Design review: a nanobody against a Weissella transcriptional regulator

The target was a transcriptional regulator from Weissella, possibly a single domain of it: MADKLDHILSDYFTGRLDANIKASELVKQFGQAINQRHLDMWLFQSHVIGSVLQLESEQHIKTFRARYGNHDSWDDVAIEASVDKRTCQRWRDSFKNKLKNVL

The starting nanobody, numbered sequentially along its chain, was: QVQLVESGGGLVQPRGSLRLSCAASGFISGIKVMSWYRQAPGKEREMVSTILLSTGSTNYSDSVKGRFTISRDNAKNTVYLHMNSLKPEDTAVYYCNASSGGRFPWGQGTQVTVSS

Backbone model:
Amino acid sequence: MADKLDHILSDYFTGRLDANIKASELVKQFGQAINQRHLDMWLFQSHVIGSVLQLESEQHIKTFRARYGNHDSWDDVAIEASVDKRTCQRWRDSFKNKLKNVL
Amino acid sequence: QVQLVESGGGLVQPRGSLRLSCAASGFISGIKVMSWYRQAPGKEREMVSTILLSTGSTNYSDSVKGRFTISRDNAKNTVYLHMNSLKPEDTAVYYCNASSGGRFPWGQGTQVTVSS
């Protein structure tokens, strides 16, 4: 069951979140009106996710990128990480818990 | 290329107040967001508060809402965390963090201890 945080993580790892930020900044740079409330939201989401990811191991980050960026199933993610599926899901749950209190 | 230095930590009694400072130096023109995190012994680092430097918009974790206030002084390239109504569970190392060009530099941290 995908929740709101799963969608935000997908936007982050696919690069859509960064693309939205950059597009808004470019429009603003050329003197055109932008939706500042959306830009603020995207900057906040990008900051929190990026900062918390720096506390994760490289193995955890590869797992989240495979799931949220490449849309791999948890079965395929587990094979790539050489761990069982339940372990990957526990890493996901721990990561999401760090984000839930603020996103 | 961004350096963050925290200061202002110390020992304080319950219900006391403390102000933390985070001074930014180096390539500061690219910093868009600054925040405070904290880490108690044996626990994971958690976000406390965030401020967007362009608009001044702020966010707080539920555990500190109404007690802590983040603010900025753009002339000094410094953000502050004003902590009021302190509790023993606020005891932690407090870290400053920033977003700059896809990078997320951390400070070295400052210890806050709330005695029982």
């Amino acid at each position: 069951m995908a929740d709101k945080l799963d969608h935000i993580l997908s936007d982050y790892f696919t690069g859509r979140l960064d693309a939205n930020i950059k597009a808004s900044e470019l429009v603003k740079q050329f003197g055109q009106a932008i939706n500042q409330r959306h830009l603020d939201m995207w900057l906040f989401q990008s900051h929190v996710i990026g900062s918390v990811l720096q506390l994760e191991s490289e193995q955890h980050i590869k797992t989240f990128r495979a799931r949220y960026g490449n849309h791999d199933s948890w079965d395929d993610v587990a094979i790539e990480a050489s761990v069982d599926k339940r372990t990957c899901q526990r890493w996901r749950d721990s990561f999401k818990n760090k984000l839930k209190n603020v996103l | 290329q961004v350096q963050l230095v925290e200061s202002g930590g110390g020992l304080v009694q319950p219900r006391g107040s403390l102000r933390l400072s985070c001074a930014a130096s180096g390539f500061i023109s690219g910093i868009k967001v600054m925040s405070w995190y904290r880490q108690a012994p044996g626990k994971e680092r958690e976000m406390v508060s965030t401020i967007l430097l362009s608009t001044g918009s702020t966010n707080y974790s539920d555990s500190v809402k109404g007690r802590f206030t983040i603010s900025r002084d753009n002339a000094k390239n410094t953000v502050y965390l004003h902590m009021n109504s302190l509790k023993p569970e606020d005891t932690a190392v407090y870290y400053c963090n920033a977003s700059s060009g896809g990078r997320f530099p951390w400070g070295q941290g400052t210890q806050v201890t709330v005695s029982s």

All structures and binding outcomes described here came from computation, not from experiment.

Round 1 made the nanobody mutation T50→V in CDR2, where threonine lay against target F44. This was predicted to strengthen binding greatly and became the baseline. Valine kept the F44 contact, while framework Y37 gained hydrogen bonds to target S51 and the V52 backbone. Replacing a hydroxyl with a methyl probably suited the aromatic surface.

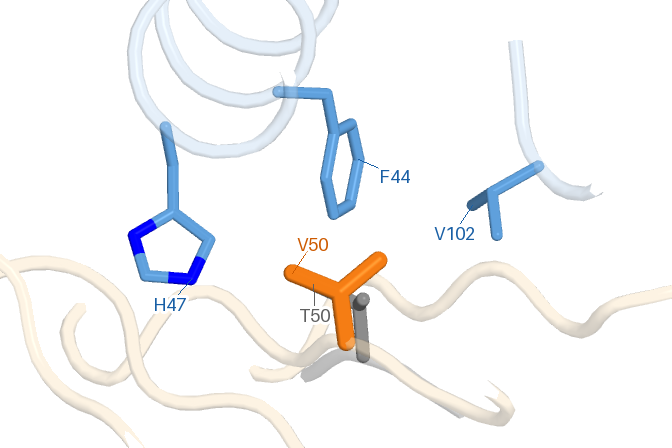
T50→V near target F44, H47 and V102, with the old side chain in gray, the new one in orange and target residues in blue. These views use one predicted model apiece and draw its polar contacts as dashes; only those that persist from model to model count as bonds in the text.

Round 2 combined N59→I in CDR2 with A98→E in CDR3. N59 had grazed target F44 and V102, and A98 had grazed H47. The pair was predicted to be strongly deleterious and was dropped. I59 packed more closely on F44 and V102, but the nanobody's Y37 lost its hydrogen bond to target S51, which may have outweighed that gain.

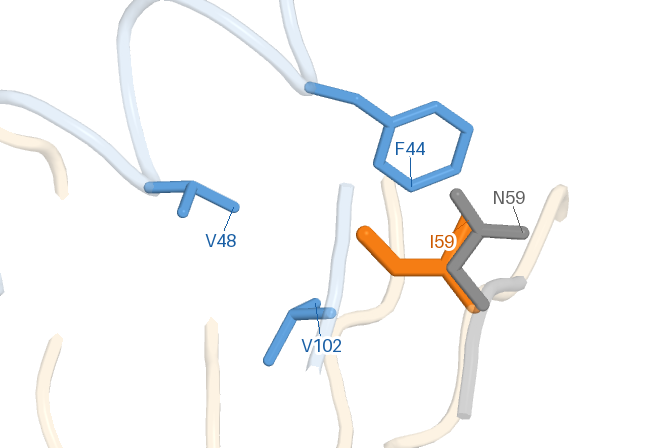
N59→I beside target F44, V48 and V102.

Round 3 tried T55→K and S57→G in CDR2. T55 had rested on target Q36, while S57 hydrogen-bonded to D40 and lay against F44. The variant was predicted to bind much more weakly, so the baseline stood. Lysine still reached Q36, but glycine lost the D40 bond and most of the F44 contact. Added loop flexibility may also have been costly.

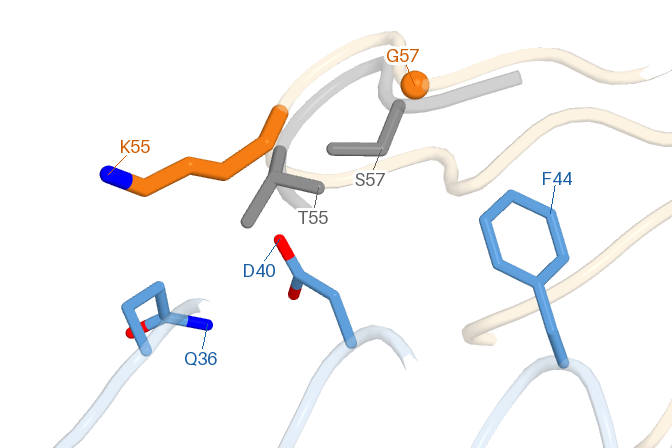
T55→K and S57→G with target Q36, D40 and F44.

Round 4 paired K32→G in CDR1 with F104→I in CDR3. K32 had formed a salt bridge with target E25, and F104 had covered H47, G50, S51 and Q54. This design underperformed badly in silico and was discarded. No reliable pose emerged, so the cost of losing the charge could not be separated from that of losing the ring.

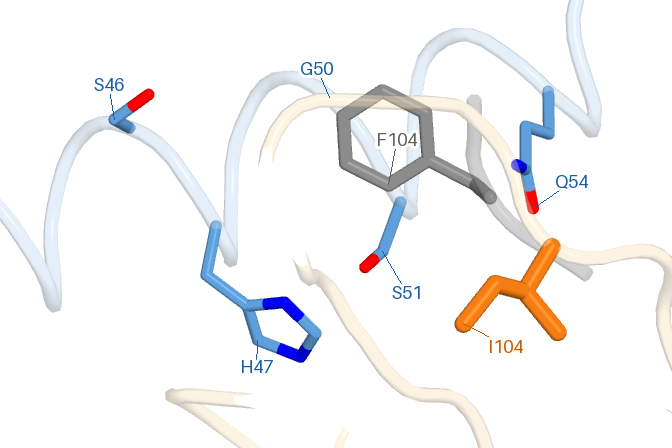
F104→I near target H47, G50, S51 and Q54.

Round 5 introduced T58→A in CDR2 and F104→Y. T58 had only brushed target F44, and F104 had lain across H47, G50, S51 and Q54. The pair was predicted to be beneficial, and both mutations entered the baseline. Tyrosine kept the contacts with G50, S51 and Q54, and the nanobody's N59 gained a hydrogen bond to the target V102 backbone. A ring with a polar tip may suit this partly polar patch, though neither mutation was tested alone.

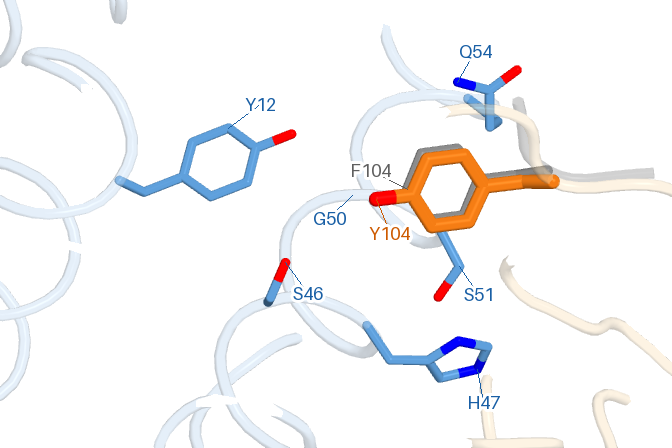
F104→Y with target H47, G50, S51 and Q54.

Round 6 made V50→A and I51→P in CDR2, where V50 had packed against target F44 and I51 had skimmed it. Binding was predicted to weaken sharply, and neither was kept. Alanine still met F44, but the nanobody's Y37 lost its hydrogen bonds and L52 left target L43. Proline may have distorted the strand, while alanine offered less nonpolar surface.

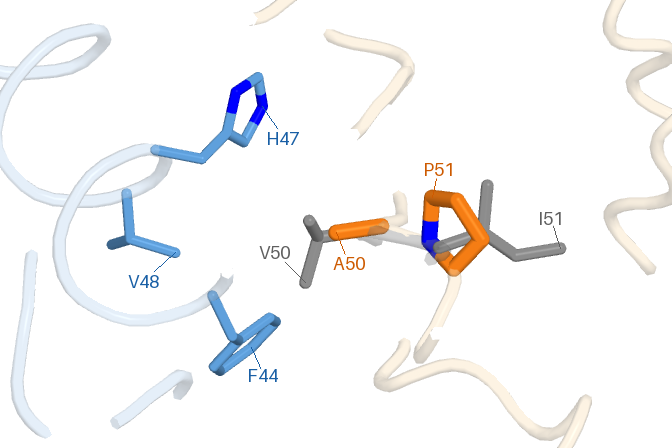
V50→A and I51→P near target F44, H47 and V48.

Round 7 tested T55→S and S57→A. In the current baseline, T55 made slight contact with target D40 and S57 lay against F44. The change was predicted to be neutral, and the baseline was retained. The contacts stayed the same, suggesting that the S57 hydroxyl was dispensable in this setting.

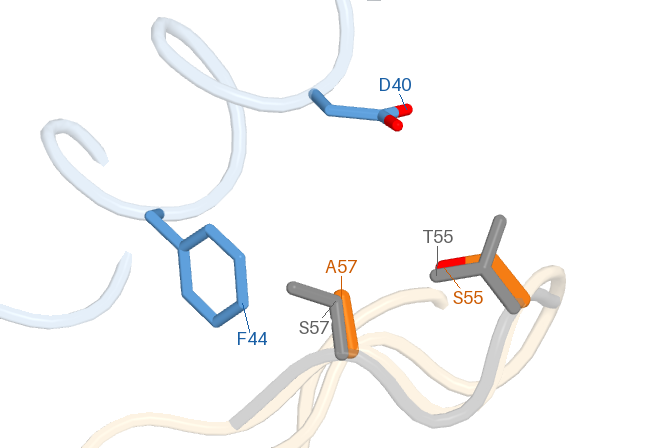
T55→S and S57→A beside target D40 and F44.

Round 8 combined L52→H in CDR2 with S99→L in CDR3. L52 had nestled against target D40, L43 and F44, and S99 had touched and hydrogen-bonded to H47. The design was predicted to bind far more weakly and was set aside. Histidine added a hydrogen bond to D40, but L99 largely lost H47, and framework W106 left target L55. The new bond apparently could not make up for losing a small polar partner of H47.

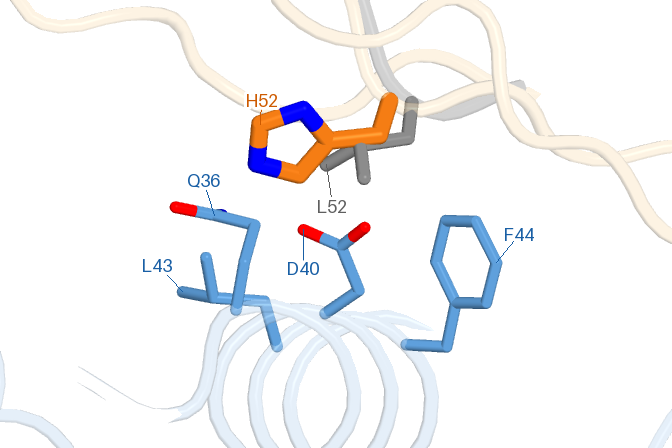
L52→H with target Q36, D40, L43 and F44.

Round 9 tried V33→I in CDR1 and Y104→L. V33 had contacted target L43 and H47, and Y104 had covered G50, S51 and Q54. The variant underperformed in silico and was not adopted. Isoleucine additionally reached F44, and L104 kept its neighbors while forming a backbone hydrogen bond to Q54. These gains did not explain the decline.

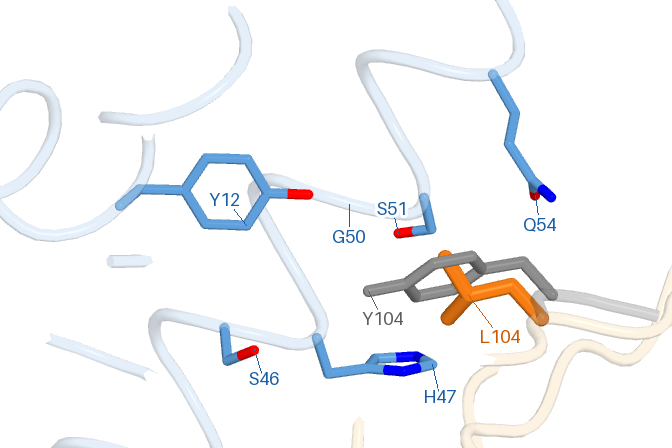
Y104→L near target H47, G50, S51 and Q54.

Round 10 made N59→K and A98→N. N59 had hydrogen-bonded to the target V102 backbone, and A98 had lain at the edge of H47. The mutations were predicted to weaken binding substantially and were dropped. Lysine traded the V102 bond for contact with F44, and the nanobody's S99 shifted toward target S51 and Q54, holding H47 only through a backbone hydrogen bond. A charge beside F44 or the displaced CDR3 could have been responsible.

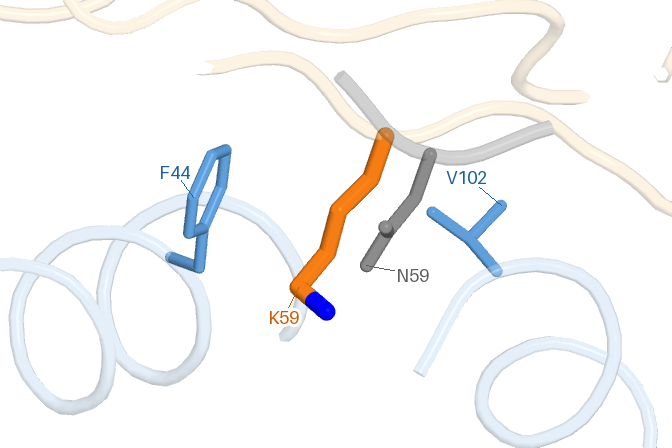
N59→K beside target F44 and V102.

Round 11 paired L52→F with N97→H in CDR3. L52 had sat against target D40, L43 and F44, while N97 had lightly touched H47 and S51. The pair was predicted to be highly deleterious, leaving the baseline unchanged. Phenylalanine kept the same partners, and histidine pressed against H47 and hydrogen-bonded to S51. The nanobody's Y37 lost its hold on target S51 and V52, possibly crowded out by the histidine ring.

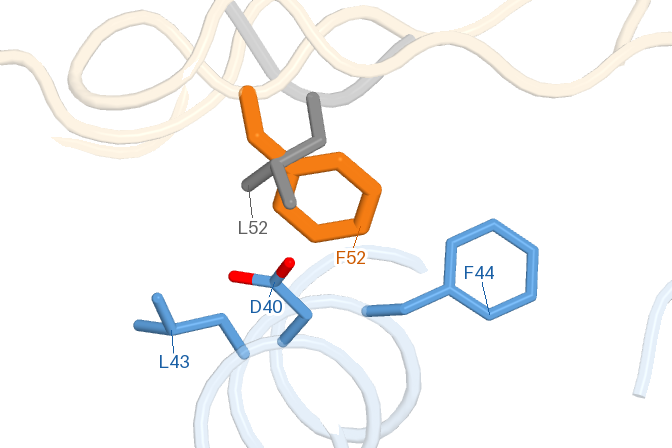
L52→F with target D40, L43 and F44.

Round 12 introduced S35→G in CDR1 and I51→V. S35 had touched and hydrogen-bonded to target H47, and I51 had been marginally in contact with F44. Predicted binding weakened, and both were discarded. Glycine had no hydroxyl to offer H47, and the nanobody's Y37 lost its hydrogen bonds, so a loosened polar network was a plausible cause.

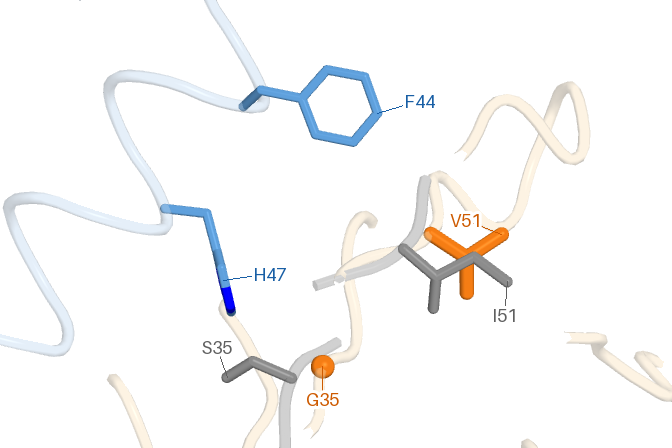
S35→G and I51→V near target F44 and H47.

Round 13 tested S57→N and Y104→P. S57 had rested on target F44, and Y104 on G50, S51 and Q54. The baseline outperformed this variant in silico and stayed in place. Asparagine only grazed F44 and proline only grazed Q54, so reduced packing at either site could have accounted for the result.

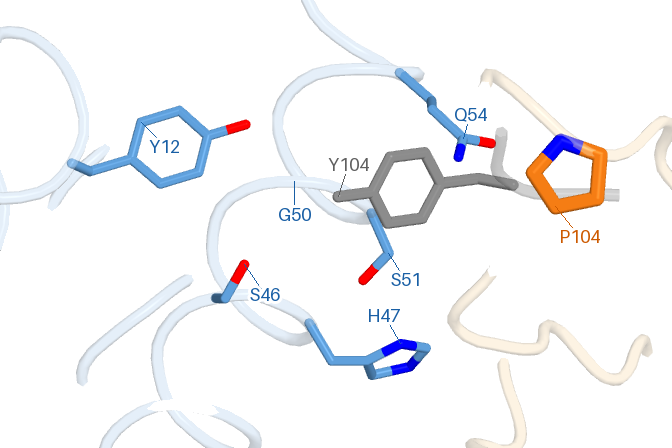
Y104→P near target G50, S51 and Q54.

Round 14 combined M34→L in CDR1 with N97→S. Both original residues had brushed target H47, and N97 had also brushed S51. The design was predicted to bind more weakly and was not kept. Those light contacts persisted, and the nanobody's Y104 even gained interactions with target H47 and Q54, leaving no clear explanation at the interface.

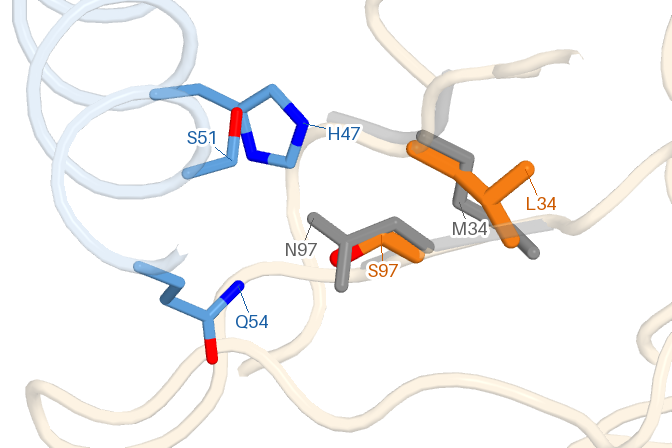
M34→L and N97→S with target H47, S51 and Q54.

Round 15 made V33→A and R103→E in CDR3. V33 had contacted target L43 and H47, whereas R103 had no steady partner. The variant was predicted to bind more tightly and became the baseline. Alanine kept only H47, and E103 likewise had no steady partner. In CDR2, V50 gained target H47, T55 met Q36 and S57 hydrogen-bonded to D40. The smaller residue may have let that loop settle closer, but the charge reversal could also have contributed.

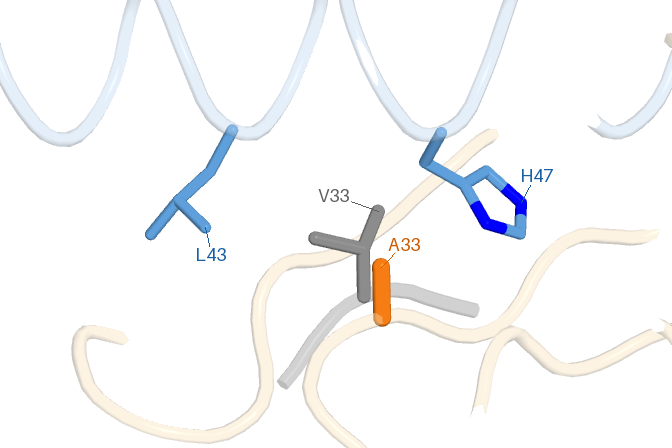
V33→A beside target L43 and H47.

Round 16 tried V50→E and N97→S. V50 had packed against target F44 and H47, and N97 had hydrogen-bonded to S51. The pair was predicted to weaken binding severely and was dropped. Serine kept the S51 bond, but glutamate lost H47, and the nanobody's Y37 lost its hydrogen bonds. Burying a carboxylate beside F44 was probably costly, although N97→S had also appeared in an earlier underperforming pair.

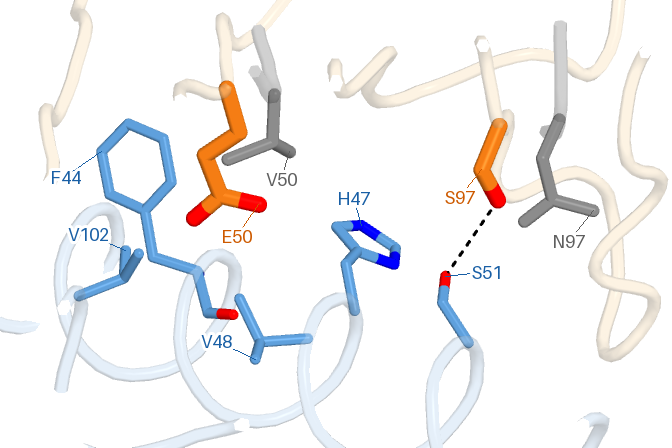
V50→E and N97→S near target F44, H47 and S51.

Round 17 paired V50→S with L52→N. V50 had covered target F44 and H47, and L52 had covered D40, L43 and F44. This variant fell far below the baseline in silico and was discarded. It could not be placed on the target with confidence, plausibly because polar groups had replaced the nonpolar surface facing L43 and F44.

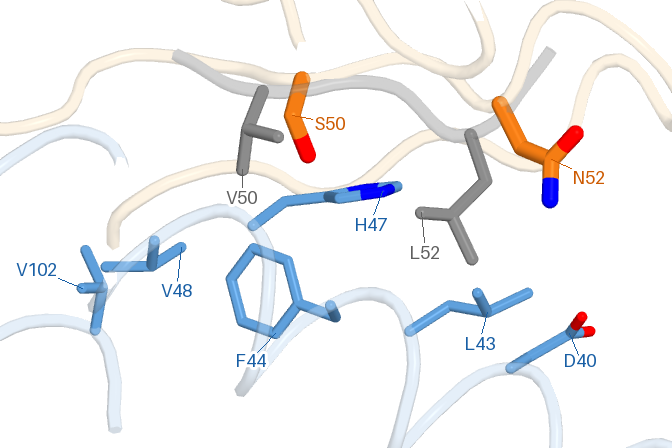
V50→S and L52→N with target D40, L43, F44 and H47.

Round 18 introduced S35→K and N59→L. S35 had hydrogen-bonded to target H47, and N59 had lain against F44. The combination was predicted to be markedly deleterious and was not carried forward. Leucine added contact with V102, while lysine left H47 and hydrogen-bonded to S51 and Q54. The nanobody's N97 lost its bond to target S51 and Y37 its bond to V52, suggesting that the long lysine disrupted the existing network.

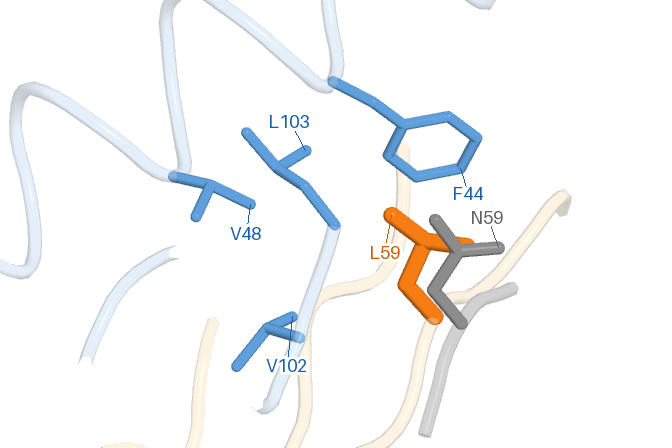
N59→L near target F44, V48 and V102.

Round 19 tested T55→W alone, at a position that had touched target Q36. It was predicted to weaken binding, so the baseline stood. Tryptophan found no partner beyond Q36, and the nanobody's S35 lost its packing against target H47. The bulky ring may have nudged the binder out of position.

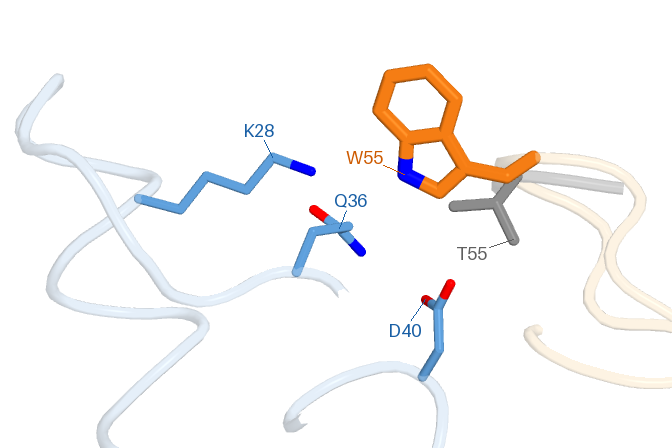
T55→W with target K28, Q36 and D40.

The best design came from round 15 and carried V33→A, T50→V, T58→A, R103→E and F104→Y. It had a confidently modelled interface and was predicted to bind far more tightly than the starting nanobody: QVQLVESGGGLVQPRGSLRLSCAASGFISGIKAMSWYRQAPGKEREMVSVILLSTGSANYSDSVKGRFTISRDNAKNTVYLHMNSLKPEDTAVYYCNASSGGEYPWGQGTQVTVSS

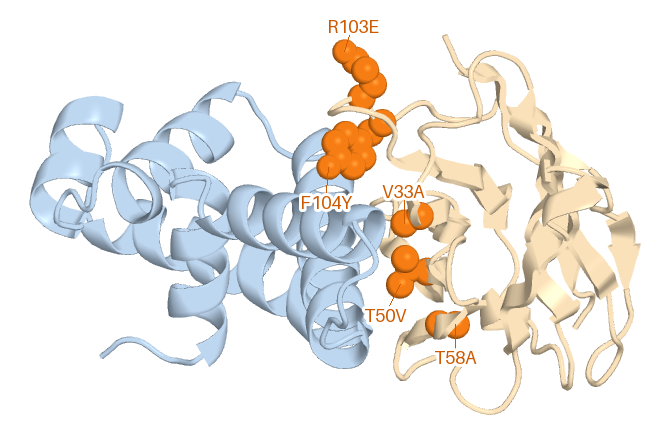
The final complex, with the target in pale blue, the nanobody in pale orange and side chains that differ from the start as orange spheres.

Overall, the predictions favored modestly sized nonpolar side chains against the target's helical L43 and F44, supplied by nanobody V50 and L52. Valine at 50 was the only gain traced to a single mutation. Target H47 was best served by small nanobody residues: alanine at 33 and hydrogen-bonding serines at 35 and 99. Further along, the favored designs had nanobody Y37 and N97 hydrogen-bonding to target S51, an aromatic ring at 104 over target G50, S51 and Q54, and framework R45 and W106 against target L55. Nanobody K32 and E44 formed salt bridges with target E25 and K98, though their individual value was not established.

The predictions argued against polar or charged residues at nanobody position 50, bulk at 55, and replacing the serines at 35 and 99. They also favored leaving L52, N59 and N97 alone. Most of this evidence came from paired mutations and is tentative for any one position. New contacts were often accompanied by weaker predicted binding, and every variant that lost a hydrogen bond from nanobody Y37 underperformed, so the models favored preserving that network over adding to it.